# Notebook: fitting a nanobody to a greasy, acidic face of a bacterial toxin

The target was a toxin from Bacteroidota. The face under study is mostly helical and chemically mixed. Greasy and aromatic side chains (F6, I8, L16, W20, Y36, L37, V40) sit among acids (E29, D33, D34, E44), with two lysines (K3, K13) and the polar Q17 and N30 nearby. The problem is to cover the greasy part without stranding the charges, since a buried charge with no partner is costly.

The binder was a nanobody, a single antibody domain that reaches its target mainly through three loops, CDR1, CDR2 and CDR3. Residues are numbered sequentially along each chain. Structures and outcomes alike were computed; nothing here was measured in a laboratory.

Target: MPKYDFLISIKAKEDLQRIWEYTFENWSENQADDYYLSIVNKIEQICDHPFSGIDCDFIRAGYRKAWIKSHVIFYRLASNHTIEIIRILHQKQDVNPDLFL

Starting nanobody: QVQLQESGGGLVQAGGSLRLSCAASGRTVDNYTVGWFRQAPGKEREFVAAVPMFITTTYNADSVKGRFTISRDNAKNTVSLQMNSLKPEDTAVYYCAAVRGSSTDPDEYDYWGQGTQVTVSS

The starting nanobody, the first parent, had no reliably predicted placement on the toxin, so its own contacts could not be read.

## Round 1: T56H

The substitution replaced a small hydroxyl residue in CDR2 with histidine, a larger aromatic ring. It ranked worse than the parent, which was kept. Neither T56 nor H56 had a dependable position against the toxin, so the contacts give no reason for the drop.

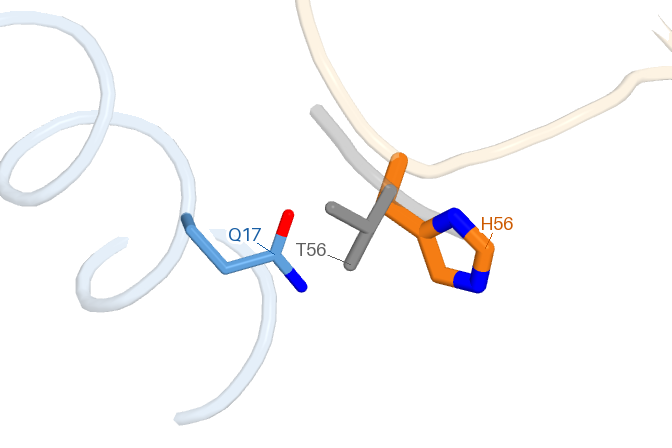
Close-up of T56H, with the old side chain in gray, the new one in orange and the target's Q17 in blue. Only one of the repeated predictions is pictured each time, with dashes for its possible hydrogen bonds; the text follows the consensus of the predictions, so the two can differ.

## Round 2: R100Q

In CDR3, a long, positively charged arginine became glutamine, which is polar but neutral. The change was expected to hurt, and R100 stayed. Losing the positive charge may matter near a face with several acids, but with no trustworthy pose before or after, that is only a guess.

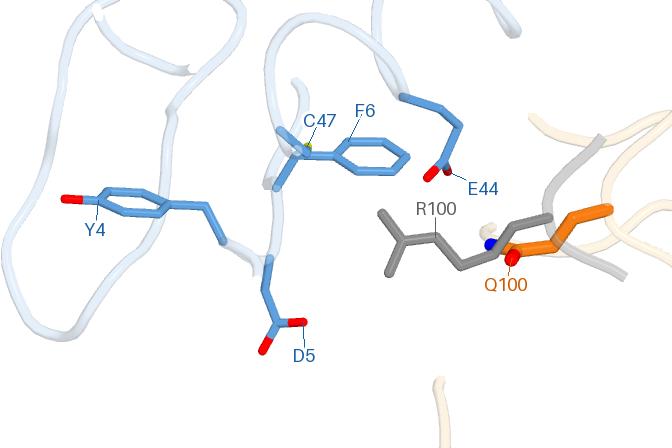
Close-up of R100Q with the target's Y4, D5, F6, E44 and C47.

## Round 3: F54L/G101T

Here a CDR2 phenylalanine became leucine, and a CDR3 glycine became threonine. The pair ranked level with the parent and was not carried forward. The contacts were more informative than the ranking. L54 was now modelled against the toxin's F6, I8 and L16, a sensible greasy match, while T101 only grazed L37. For the parent there was nothing legible to compare.

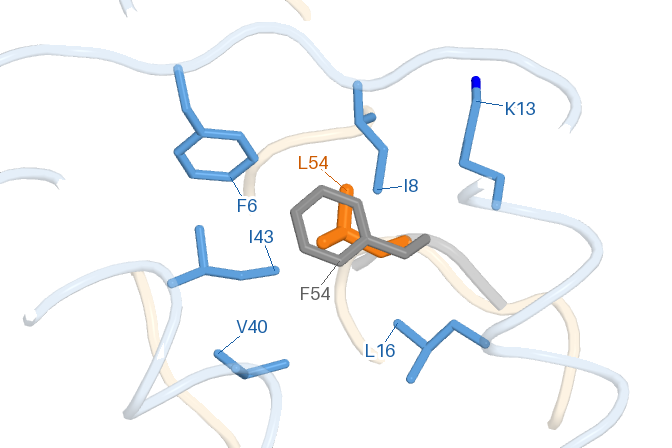
Close-up of F54L with the target's F6, I8, K13, L16, V40 and I43.

## Round 4: F54P/T57N

Both changes fell in CDR2: phenylalanine to the rigid, compact proline, and threonine to asparagine. The double variant underperformed the parent in silico and was dropped. Proline offers less greasy surface than phenylalanine, which may have counted against it. The two changes came together, however, and no pose was clear enough to separate them.

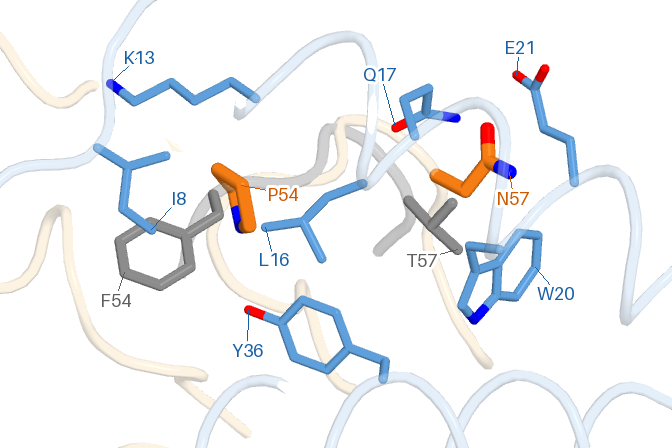
Close-up of F54P and T57N with the target's I8, K13, L16, Q17, W20, E21 and Y36.

## Round 5: D30F/I55F

An acidic residue in CDR1 and a branched aliphatic one in CDR2 both became phenylalanine. This pair was predicted to bind more weakly, and the parent stood. More aromatic surface brought no predicted gain, even opposite a greasy patch. Neither ring was placed with confidence, so the cause stayed open.

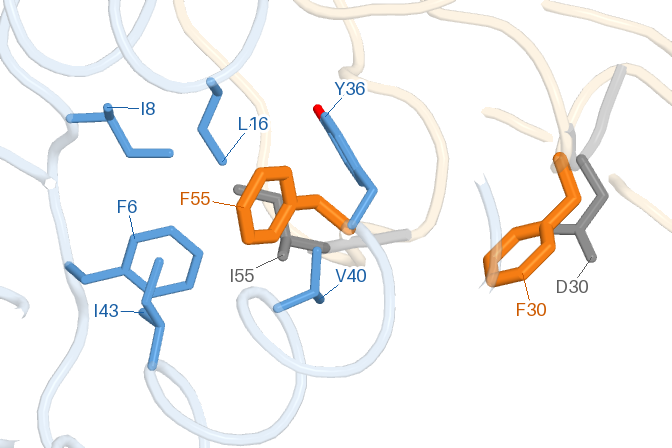
Close-up of I55F and D30F, the old binder laid onto the new pose, with the target's F6, I8, L16, Y36, V40 and I43.

## Round 6: M53F/R100F

M53 in CDR2, flexible and greasy, became phenylalanine, as did the charged R100 in CDR3. The variant ranked lower, leaving the parent unchanged. R100 had now given up its charge in two variants, and both were disfavored. This one also altered M53, so the blame cannot be assigned.

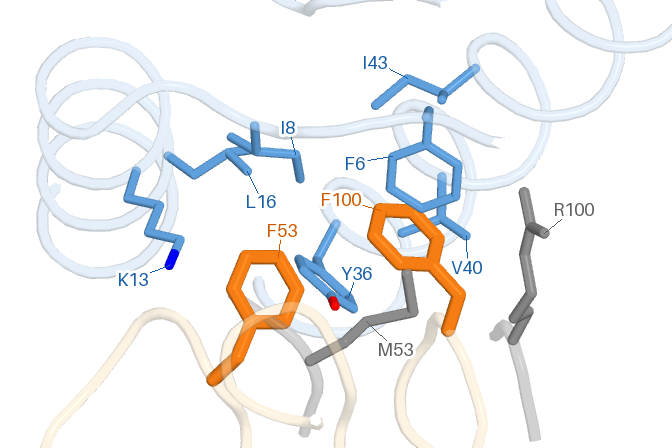
Close-up of R100F and M53F with the target's F6, I8, K13, L16, Y36, V40 and I43.

## Round 7: T56V/R100I

Threonine became valine, similar in size but without the hydroxyl, and R100 became isoleucine. Together they were expected to hurt, and neither was kept. The result repeated the pattern of the earlier changes at both positions, again without a readable interface to explain it.

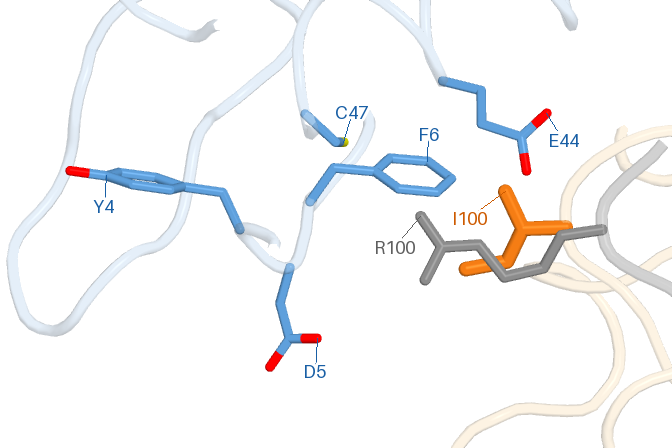
Close-up of R100I with the target's Y4, D5, F6, E44 and C47.

## Round 8: P52W

A single substitution in CDR2 exchanged proline for tryptophan, the largest aromatic side chain. It ranked better than the parent and became the new one. W52 was modelled against the toxin's D33 and Y36, where P52 had shown no definable contact. A broad aromatic surface beside a tyrosine is a plausible reason for the gain.

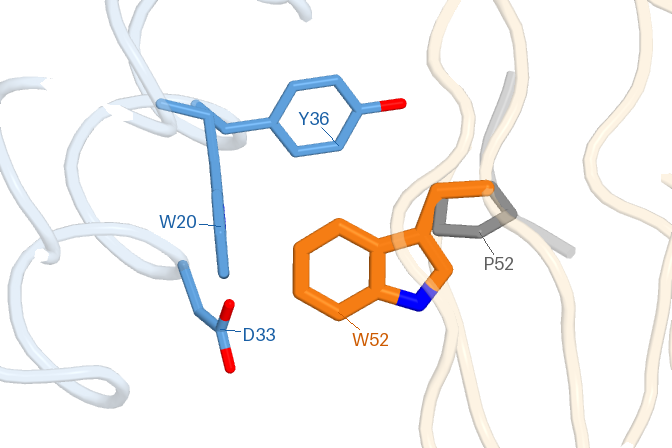
Close-up of P52W with the target's W20, D33 and Y36.

## Round 9: S102R/S103P

Two neighboring CDR3 serines became arginine and proline. The pair outperformed the W52 parent in silico, and both changes were carried forward. S102 had only brushed Y36 and L37. R102 formed a salt bridge with the toxin's D34 and lay against L37, so pairing opposite charges probably contributed. P103, like S103, held no lasting contact. Elsewhere W52 gained L37, and the binder's Y59 gained a hydrogen bond to D33.

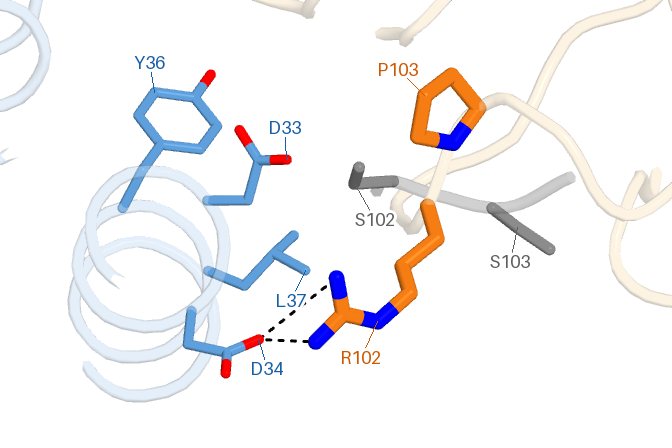
Close-up of S102R and S103P with the target's D33, D34, Y36 and L37.

## Round 10: I55F/T57M

In CDR2, isoleucine became phenylalanine and threonine became methionine. The variant ranked far lower, and the parent was retained. In that parent, I55 sat among L16, Q17, W20 and Y36, while T57 hydrogen-bonded to Q17 and rested on W20. With both replaced, the confident placement disappeared. One likely factor is that methionine cannot replace threonine's hydrogen bond, though the bulkier F55 may have done as much harm.

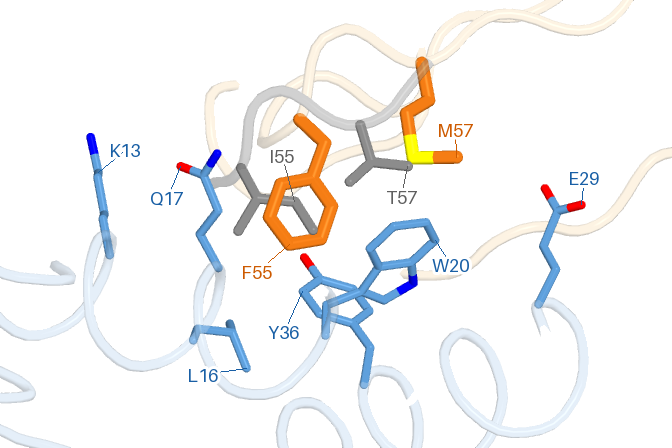
Close-up of I55F and T57M with the target's K13, L16, Q17, W20, E29 and Y36.

## Round 11: F54L/T104R

F54L returned, this time with a CDR3 threonine changed to arginine. The pair was predicted to bind more tightly than the parent, and both substitutions were adopted. F54 had touched F6, I8, K13 and L16; L54 kept only F6 and L16. R104 formed a new salt bridge with E29, where T104 had no stable partner.

Other contacts moved too. N31 gained F6 and a hydrogen bond to E44, and Y59 gained one to W20. The salt bridge from D30 to K13 was lost, as were M53's contacts with Y36 and V40. The added charge pair is a reasonable explanation, but the two substitutions were not tested apart here.

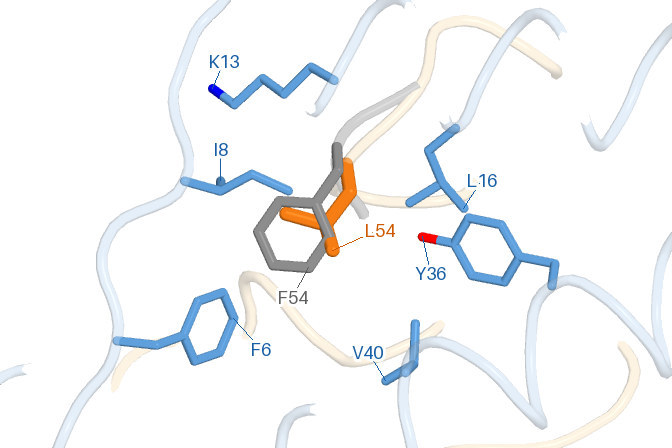
Close-up of F54L with the target's F6, I8, K13, L16, Y36 and V40.

## Round 12: G101A/R102I

Glycine gained a methyl group, and the arginine at 102 became isoleucine. This ranked far worse, so G101 and R102 stayed. A101 grazed L37 just as G101 had. I102 lay against D33, and the salt bridge with D34 was gone; a greasy side chain cannot neutralize an acid. The R104 salt bridge with E29 and the hydrogen bonds from T57 to Q17 and Y59 to W20 also vanished, although L54 picked up I8 and Y36.

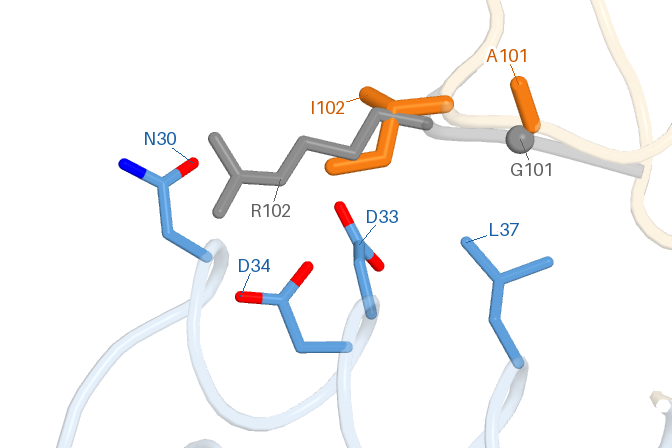
Close-up of R102I and G101A with the target's N30, D33, D34 and L37.

## Round 13: L54F/P103S

Both positions went back to their starting residues, phenylalanine and serine. The double reversal was predicted to bind far more weakly, and the parent held. F54 touched more of the toxin than L54 did, regaining I8 and K13, so local contact count did not track the ranking. S103 lost the contact P103 had made with D33, the whole pose shifted, and N31 and T57 lost their contacts with F6, E44 and Q17. Which reversal did the damage is unresolved.

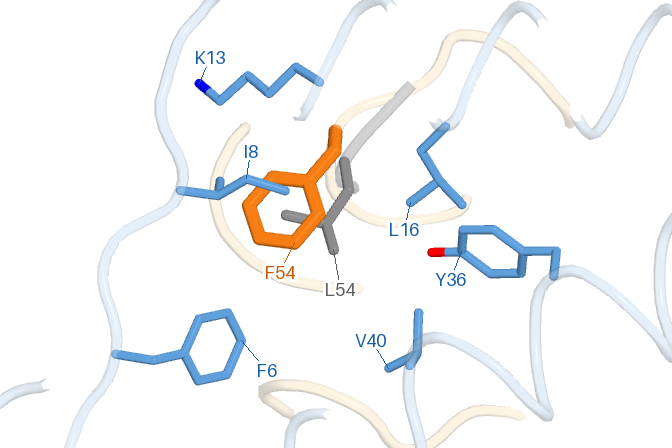
Close-up of L54F with the target's F6, I8, K13, L16, Y36 and V40.

## Round 14: L54M/R102L

Leucine became methionine, and the arginine at 102 became leucine. The variant ranked worse and was set aside. M54 held F6 and L16 and added I8, so greasy contact was not lacking there. L102 rested on L37 but gave up the salt bridge with D34, again leaving that acid without its partner, which is the likelier weakness.

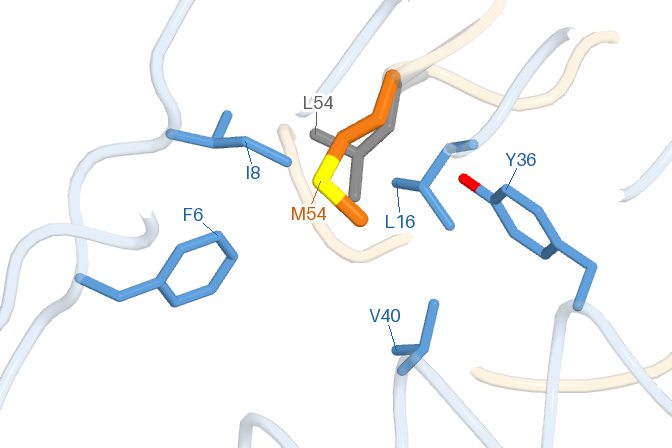
Close-up of L54M with the target's F6, I8, L16, Y36 and V40.

## Round 15: V34M/V99S

Valine became methionine at 34 in CDR1, and valine became serine at 99 in CDR3. The pair ranked higher, and both were carried forward. None of the four side chains, old or new, had a stable contact with the toxin, and R100 even lost its contact with E44. The contacts therefore do not explain the gain. An indirect effect on loop shape is possible, but unproven.

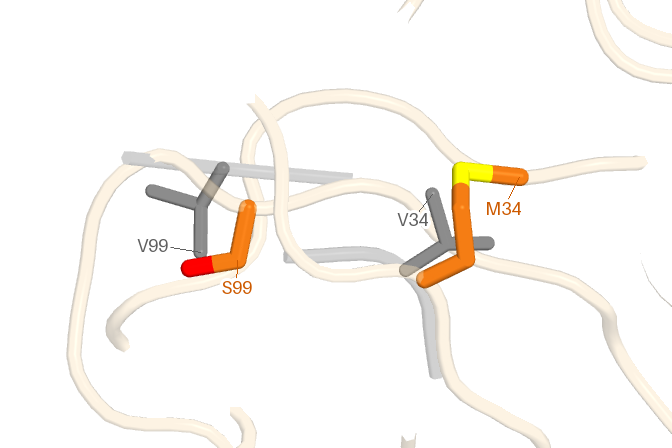
Close-up of V34M and V99S, with no target residue close enough to be drawn.

## Round 16: N31I

The polar asparagine in CDR1 became greasy isoleucine. It ranked about level with the parent, which was kept. N31 had touched F6 and hydrogen-bonded to E44; I31 did neither. R102 and P103 also lost contacts, with N30 and D33. Y32 gained V40 and L54 gained I8, which may have offset the losses.

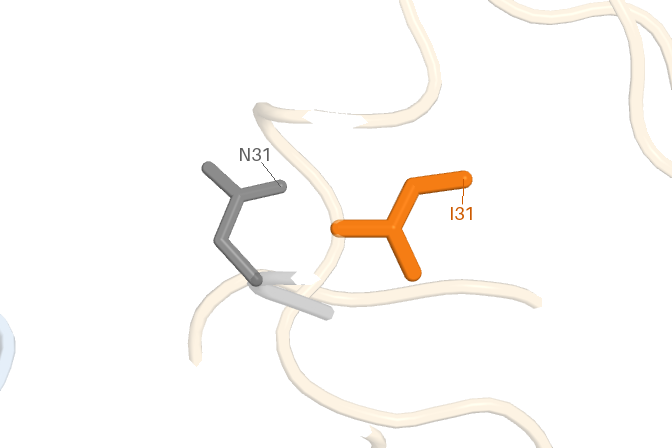
Close-up of N31I, the old binder laid onto the new pose, with no target residue close enough to be drawn.

## Round 17: D105E

Aspartate in CDR3 became glutamate, one carbon longer with the same charge. The ranking was essentially unchanged, so D105 remained. Neither side chain had a lasting contact with the toxin, which fits the flat result.

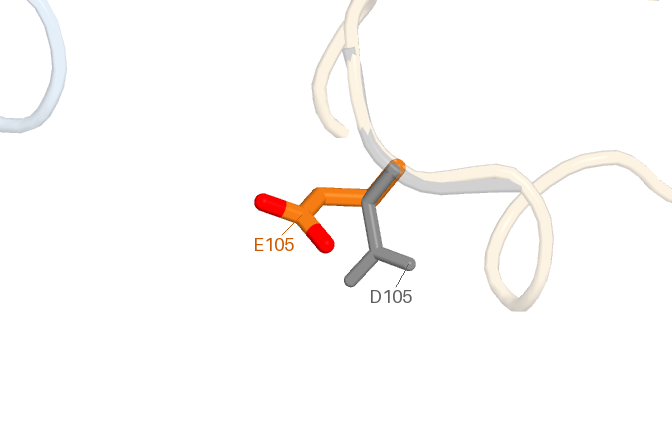
Close-up of D105E, with no target residue close enough to be drawn.

## The design that emerged

The best design was the parent left by V34M/V99S, which also carried P52W, F54L, S102R, S103P and T104R. It ranked far better than the starting nanobody, and its modelled interface was confident.

Final nanobody: QVQLQESGGGLVQAGGSLRLSCAASGRTVDNYTMGWFRQAPGKEREFVAAVWMLITTTYNADSVKGRFTISRDNAKNTVSLQMNSLKPEDTAVYYCAASRGRPRDPDEYDYWGQGTQVTVSS

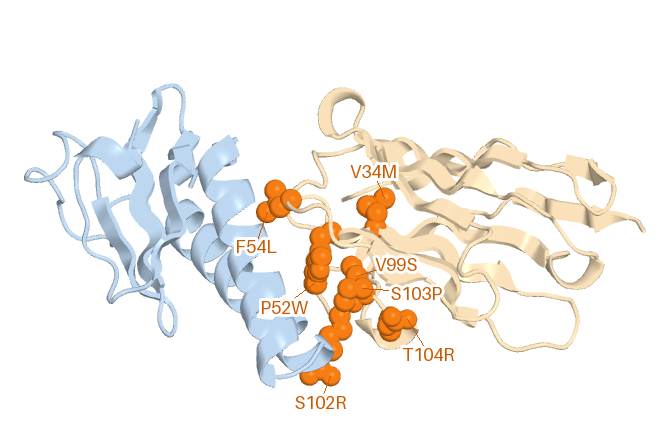
The whole final complex, with the target in pale blue, the binder in pale orange and the side chains that differ from the start as orange spheres.

## What this target wants from a binder

The predictions favor a CDR2 that covers the greasy patch. W52 lies against D33, Y36 and L37, and it has the clearest support because P52W was tested alone. I55 fills the space among L16, Q17, W20 and Y36; phenylalanine there ranked lower twice, each time with a second change. Leucine at 54 suits F6 and L16, but its advantage over phenylalanine or methionine was never isolated.

Small hydroxyl residues appear to suit the edge near Q17. T56 and T57 both hydrogen-bond to it, and every replacement tried at either position ranked lower, though only T56H was a lone change.

CDR3 should bring positive charge to the acids: R102 to D34 and R104 to E29. Greasy replacements at 102 ranked lower both times, always alongside another change. R100 is less clear. It lies near K3, a like charge, yet all three replacements ranked lower, all tested in the starting nanobody. P103 touches D33, but its own value remains unseparated.

The things to avoid, then, are uncharged side chains at 102, extra bulk at 55, and the assumption that more greasy contact means a better rank. N31 and D105 tolerated the single changes tried, and the gain from V34M/V99S is a reminder that positions away from the interface can matter for reasons the contacts do not show.